# A nanobody against a halobacterial helix-turn-helix protein

A methionine stood out on the surface of the target, an Hth domain-containing protein from Halobacteria. It followed two glycines in a loop, offering a flexible hydrophobic side chain beside exposed backbone, with helices and strands nearby.

Target sequence: MGNPERDNETGKFTVKYPREDFLEAIRKNGGMAGTSDIAESIGVIRETAYKKLKRMEEDGEVNSQRVGNSLVWTIEGHSEE

Starting nanobody sequence: QVQLVESGGGLVQAGGSLRLSCAASGSTGPIAITGWYRQAPGKQRELVAVINFIGKAYYADSVEGRSTISSDNAKNTVYLQLSSLKPEDTAVYYCNAGLYASPTSYRMLGYWGQGTQVTVSS

All structures and effects described here came from computation, and none was measured experimentally. Residues are numbered sequentially along each chain, without an antibody numbering scheme. Each step mutated the baseline, meaning the best design up to that point, and was compared with it.

## The CDR2 face around Met32

Step 1, Y58R, scored below the baseline. In the nanobody's CDR2, Tyr58 had rested against target Met32, Gly34, Val67, Ser70 and Val72, with hydrogen bonds to Asp37 and the Gly34 backbone. The arginine variant could not be placed reliably, so its contacts were unknown. A long, charged side chain probably suited this largely nonpolar patch poorly.

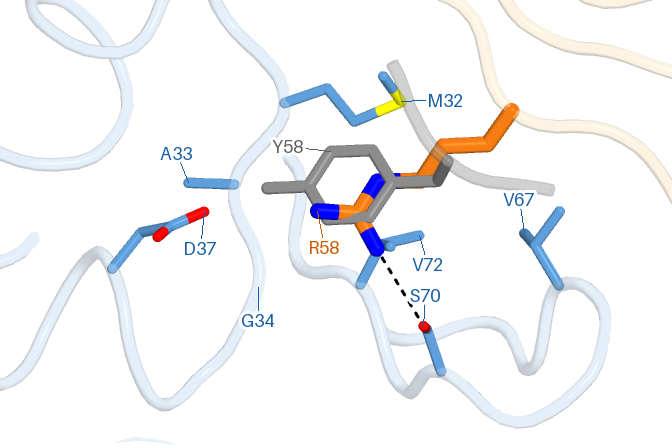
Y58R is shown with the old side chain in gray, the new one in orange, and target residues including Met32, Asp37 and Val67 in blue. Here and below, any dashes link polar atoms that lie close in one sampled model; only those that persist from model to model count as bonds in the text.

Step 2, I51W+I54W+Y58V, was predicted to diminish binding greatly. Binder Ile51 had only grazed target Met32, while Ile54 had leaned on target Asn29. No dependable pose emerged for the variant. Adding bulky indoles while removing the tyrosine ring may have disrupted the fit of CDR2, but the blame could not be divided.

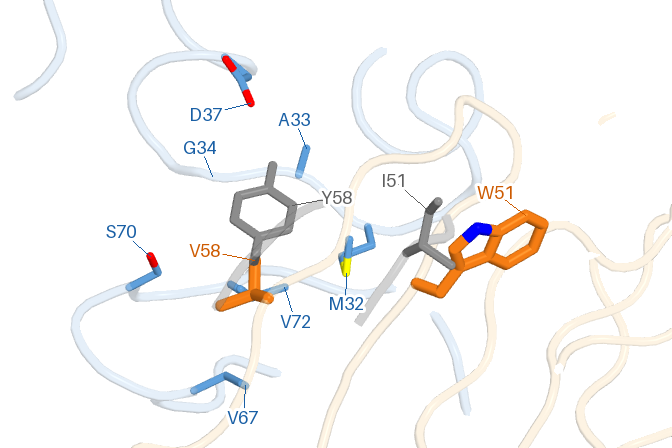
Y58V and I51W are shown near target Met32, Asp37, Val67 and Val72.

With N52S in step 3, predicted binding was essentially unchanged, and the baseline stayed. Binder Asn52 had hydrogen-bonded to the backbone of target Asn29 and Met32 and touched Gly30 and Met32. Serine kept the bond to Asn29 and the packing against Met32. A smaller polar side chain apparently did enough of the same work.

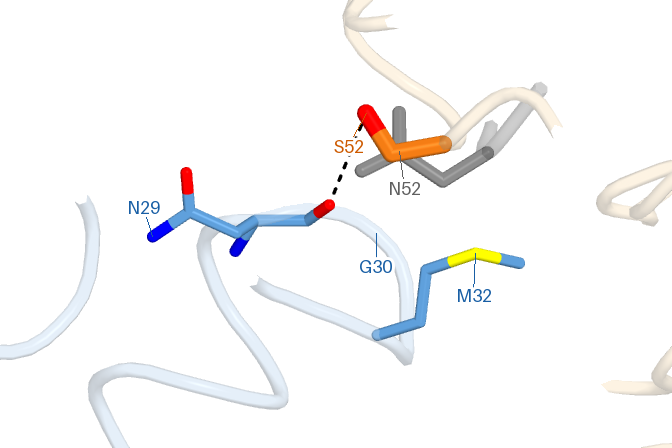
N52S is shown beside target Asn29, Gly30 and Met32.

Step 4, N52S+Y58N, was inferior by the score, and the variant's placement was uncertain. Since serine alone had been tolerated, suspicion fell on the loss of the Tyr58 ring from target Met32, Val67 and Val72. The two mutations might also have loosened CDR2 jointly.

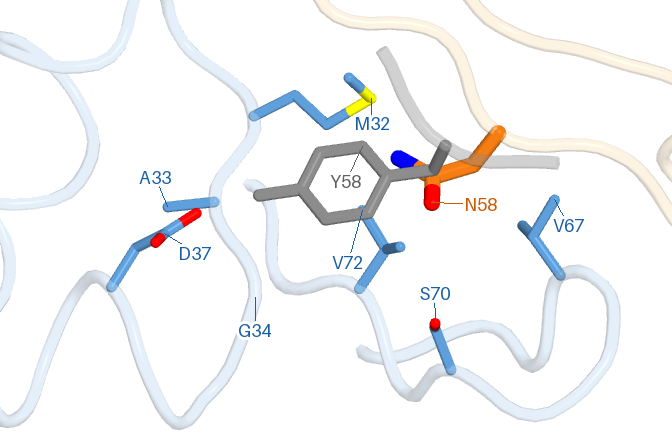
Y58N is shown facing target Met32, Val67, Ser70 and Val72.

## The CDR2 turn and the CDR3 rim

Step 5, Y59E+R107Y, scored level with the baseline and was not kept. Binder position 59 only skimmed target Val67 and Gly68 with either side chain. In CDR3, Arg107 had touched target Gly77, and tyrosine extended that contact to Ile75 and His78. The wider footprint brought no evident benefit.

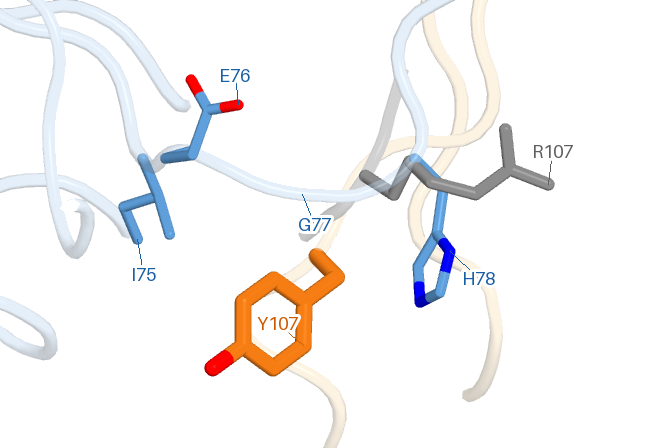
R107Y is shown alongside target Ile75, Gly77 and His78.

Predicted affinity was far lower after step 6, I33E+N52Y+Y106D. In CDR1, Ile33 had covered target Gly31 and Met32, and in CDR3, Tyr106 had lain against target Arg27 and Ile75. The variant had no trustworthy pose. Carboxylates are costly to bury, and a ring at position 52 may have crowded the target loop, so any of the three could have contributed.

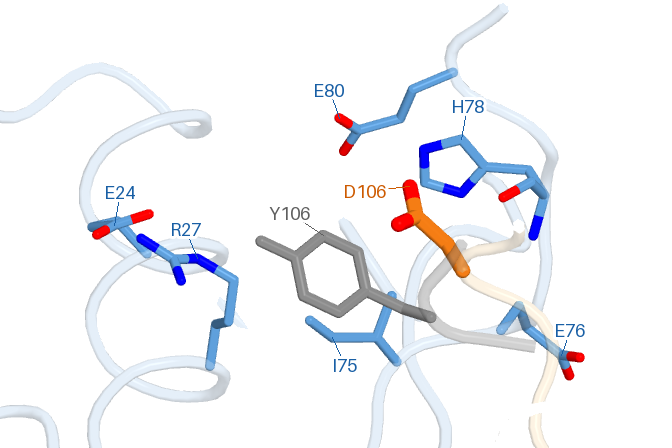
Y106D is shown near target Glu24, Arg27 and Ile75, with the variant laid onto the earlier design's pose.

F53W, in step 7, made no appreciable difference to the score and was set aside. Like phenylalanine, tryptophan rested on target Gly30. The larger ring found no additional partner on this stretch of bare backbone.

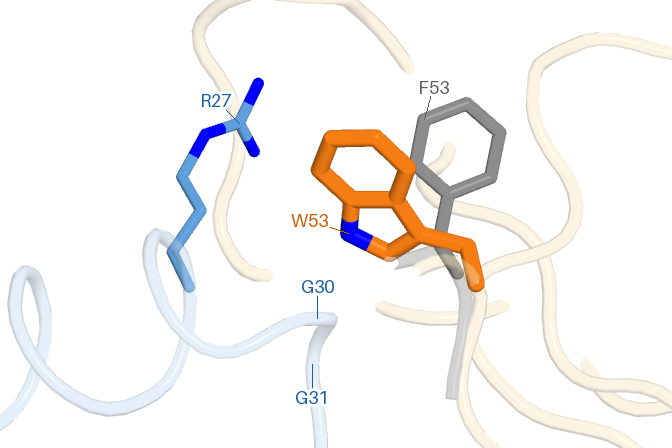
F53W is shown next to target Arg27, Gly30 and Gly31.

Step 8, N52R, scored far below the baseline. The short amide of binder Asn52 had fitted closely against the backbone of target Asn29 and Met32. Arginine gave no reliable complex, and was probably too long to form hydrogen bonds in the same space.

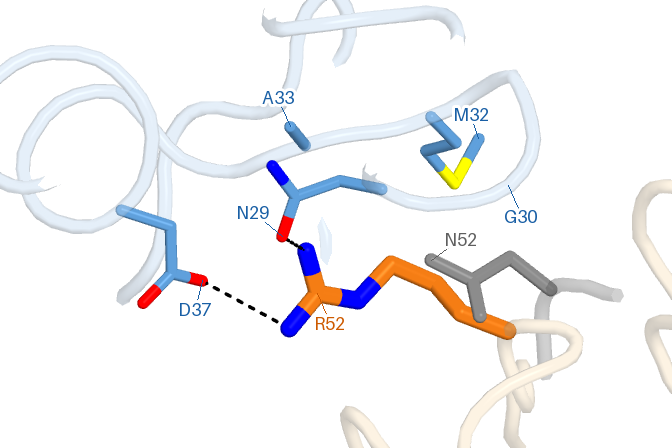
N52R is shown with target Asn29, Gly30, Met32 and Asp37.

Step 9, S105R+R107N, left predicted binding about the same and was not adopted. Binder Ser105 had lacked a steady partner, whereas arginine reached target Glu81. Meanwhile, asparagine at position 107 gave up the contact with target Gly77. Either these peripheral contacts mattered little, or the gain and loss cancelled.

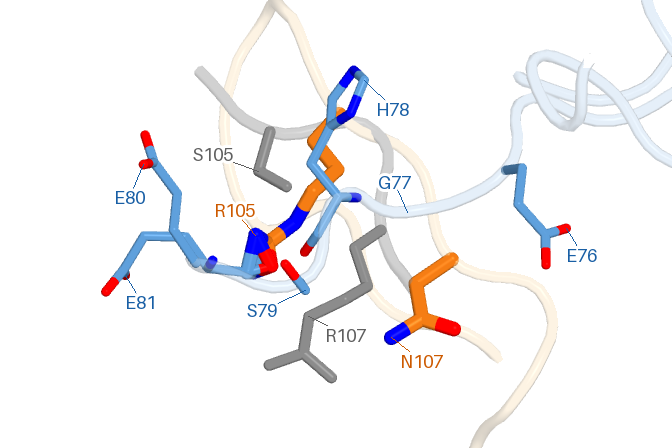
R107N and S105R are shown along the target segment from Glu76 to Glu81.

In step 10, N52G reduced predicted binding and left the pose uncertain. Glycine had no side chain to offer the backbone of target Asn29 and Met32, and may also have made CDR2 more flexible. Together with the serine and arginine results, this suggested that binder position 52 needed a compact hydrogen-bonding group.

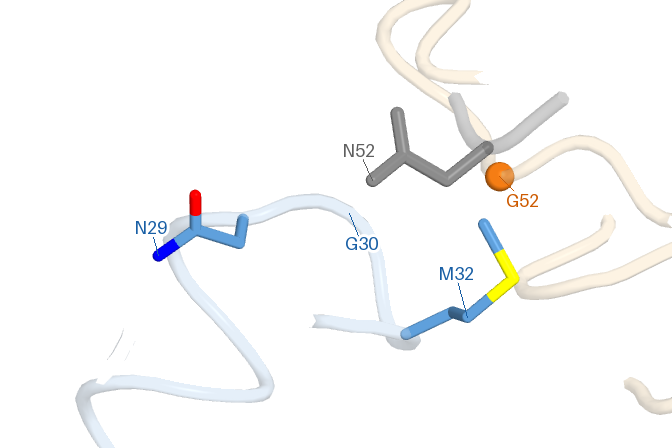
N52G is shown opposite target Asn29, Gly30 and Met32.

Step 11, F53Q+I54Q+R107L, was neither superior nor inferior by the score, so the baseline stood. Binder Gln53 kept the contact with target Gly30 and added a hydrogen bond between their backbones. Gln54 still touched target Asn29, and also reached Gly30 and bonded to the Lys28 backbone. However, the pose shifted, Leu107 had no lasting contact, and binder Ile33 came away from target Met32, which may have offset the new bonds.

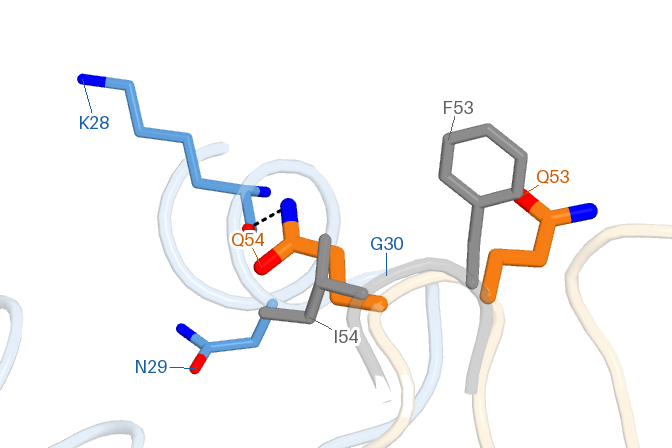
I54Q and F53Q are shown beside target Lys28, Asn29 and Gly30.

Predicted affinity hardly moved in step 12, I54L+R107H, and neither mutation was retained. Binder Leu54 added target Gly30 to the existing Asn29 contact. His107 merely brushed target His78 where arginine had lain on Gly77, and binder Tyr106 gained a contact with target Glu20. Position 107 had now accepted very different side chains, though always alongside other mutations.

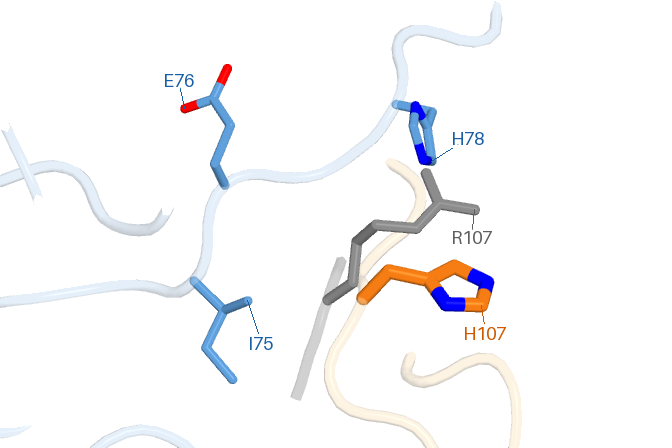
R107H is shown near target Ile75, Glu76 and His78, with the old binder laid onto the new pose.

## CDR3 beside Arg27 and Ile75

Step 13, G98Y+Y100W, was predicted to boost binding and became the baseline. Binder Gly98 had made no steady contact, and Tyr100 had only skimmed target Gly30 and Gly31. Now Tyr98 lay on target Gly77, while Trp100 spanned Arg27, Gly31 and Ile75. The broad indole plausibly suited the surface formed by isoleucine and the aliphatic stem of arginine, although this step did not separate the two mutations. The gain came even though binder Tyr58 lost its hydrogen bond to target Asp37 and Arg107 left Gly77.

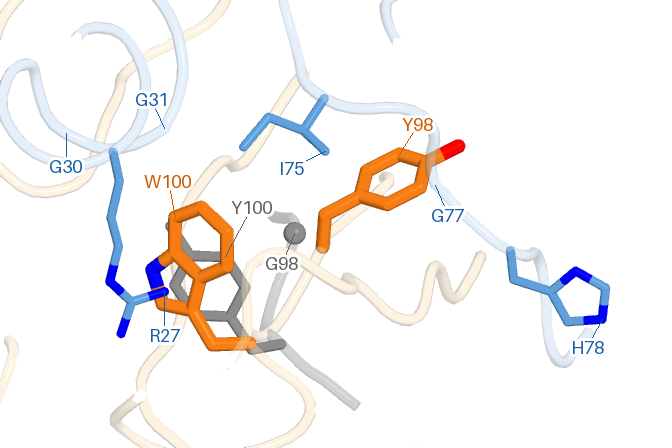
Y100W and G98Y are shown against target Arg27, Gly31, Ile75 and Gly77.

Step 14, W100S, was inferior to this new baseline by the score. Serine held none of the indole's contacts with target Arg27, Gly31 and Ile75. Elsewhere, binder Ile33 lost target Thr74, Tyr106 lost its packing on Glu24, and the Ser105 backbone lost its bond to Arg27. A new contact between binder Tyr98 and target His78 did not compensate. This single mutation showed that Trp100 mattered, perhaps partly by holding its neighbours in place.

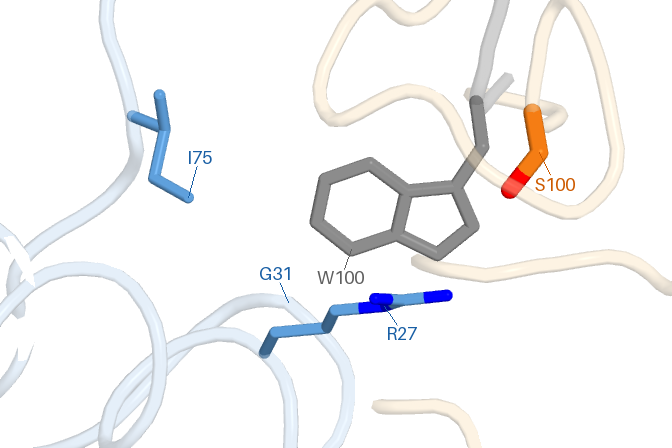
W100S is shown with target Arg27, Gly31 and Ile75.

Predicted binding was reduced in step 15, Y58F+W100Y. Binder Phe58 preserved the packing on target Met32, Val67, Ser70 and Val72, but Tyr100 scarcely reached Arg27 and Gly31. Binder Ile33 and Tyr106 again lost their packing on target Thr74 and Glu24, and the Pro103 backbone lost a bond to Arg27. The contacts pointed to the smaller ring at position 100, without excluding a cost from the missing hydroxyl at 58.

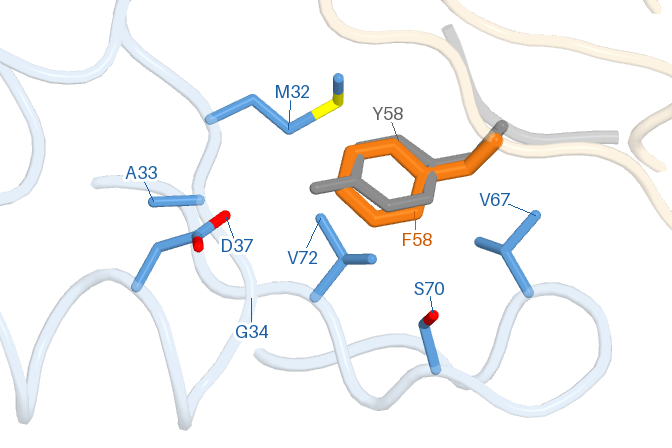
Y58F is shown among target Met32, Val67, Ser70 and Val72.

## The Gly30 loop and its flanking surfaces

Step 16, F53S, scored above the baseline and was carried forward. Binder Phe53 had already touched target Gly30, with a hydrogen bond between their backbones. Serine preserved both interactions and added a bond from its hydroxyl to the Gly30 backbone. A short polar group seemed to use this exposed peptide better than a large side chain, consistent with the lack of gain from the earlier tryptophan and glutamine variants.

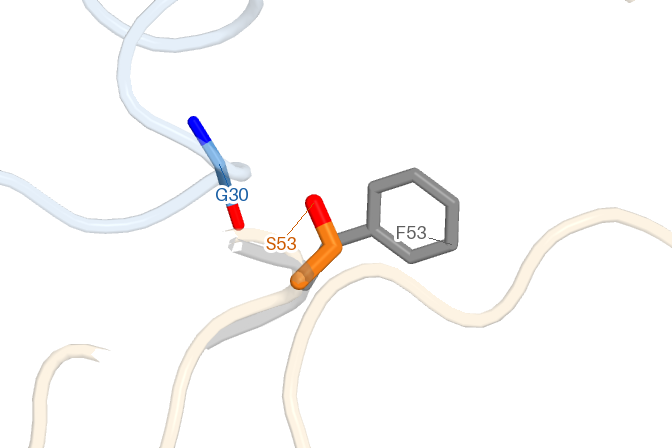
F53S is shown beside target Gly30.

Step 17, V50T+I51D+Y106M, lowered predicted affinity. Binder Thr50 still packed against target Met32, and Asp51, like isoleucine, hardly touched it. Met106 kept target Leu23, Glu24 and Arg27, but lost the tyrosine's contact with Ile75 and its hydrogen bond to Glu24. Those losses offered one explanation. Another was that a charge at position 51, which usually points into the nanobody core, unsettled CDR2.

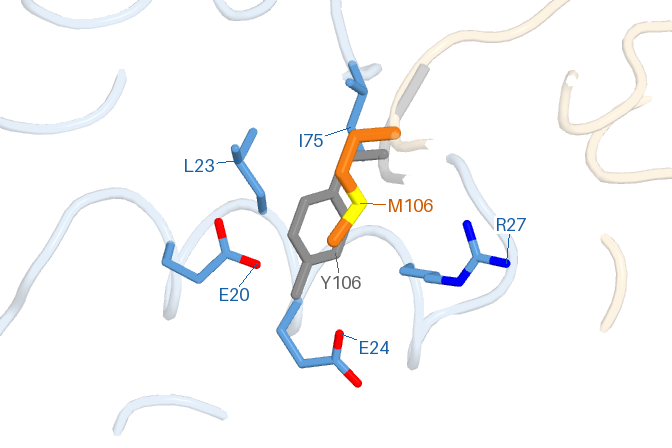
Y106M is shown against target Leu23, Glu24, Arg27 and Ile75.

Step 18, Y58N+T104N+M108L, improved predicted binding and became the baseline. Binder Asn58 gave up target Met32 and Val72, stayed against Val67 and formed a hydrogen bond to Ser70. Asn104 grazed target Arg27, where threonine had lacked a steady contact. Leu108, like methionine, lay on target Ile75 and paired its backbone with that of His78. Binder Val50 also gained target Val67, while Trp100 lost Gly31.

No single mutation could be credited. Y58N had been part of an inferior variant in step 4, so its effect probably depended on context. Here Asn52 was intact, and the remodelled CDR3 may have made the ring at position 58 less necessary.

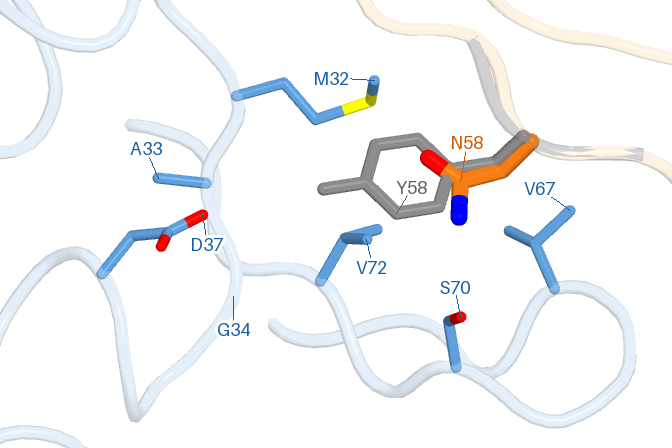
Y58N is shown near target Met32, Val67, Ser70 and Val72.

## The assembled interface

The best design was that of step 18, carrying F53S+Y58N+G98Y+Y100W+T104N+M108L. It scored far above the starting nanobody, and its interface was predicted with confidence.

Final nanobody sequence: QVQLVESGGGLVQAGGSLRLSCAASGSTGPIAITGWYRQAPGKQRELVAVINSIGKANYADSVEGRSTISSDNAKNTVYLQLSSLKPEDTAVYYCNAYLWASPNSYRLLGYWGQGTQVTVSS

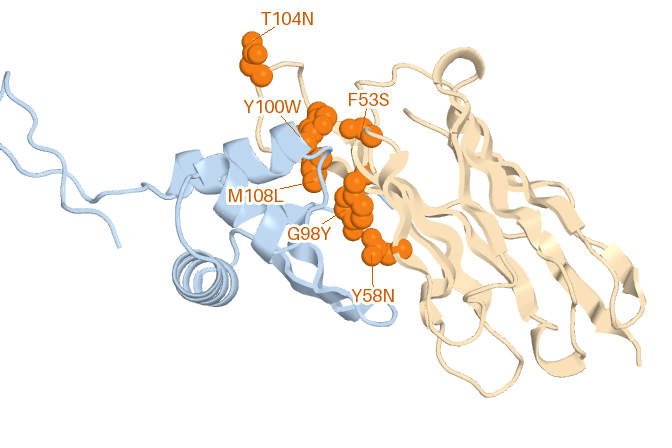
The whole final complex is shown with the target in pale blue, the binder in pale orange, and side chains that differ from the start as orange spheres.

## What the target asked of a binder

Around the target loop from Asn29 to Met32, the predictions favored small hydrogen-bonding side chains on the binder: asparagine or serine at 52, and serine at 53. Hydrophobic Ile33 and Val50 flanked target Met32, and Lys56 formed a salt bridge with target Asp37, although none of these was tested alone. Position 58 was served by tyrosine or, in the final combination, by asparagine bonded to target Ser70.

Over target Arg27 and Ile75, the predictions favored large aromatic residues in CDR3, most clearly Trp100, with less direct support for Tyr106 and for Tyr98 on nearby Gly77. Backbone hydrogen bonds from binder Leu108 and Gly110 extended the interface along the target's tail.

The predictions argued against arginine or glycine at 52, arginine at 58 and smaller residues at 100. Combinations that put acids in place of Ile33, Ile51 or Tyr106 also fared poorly. Changes at rim positions 59, 105 and 107 were tolerated, but extra contacts there did not raise predicted affinity.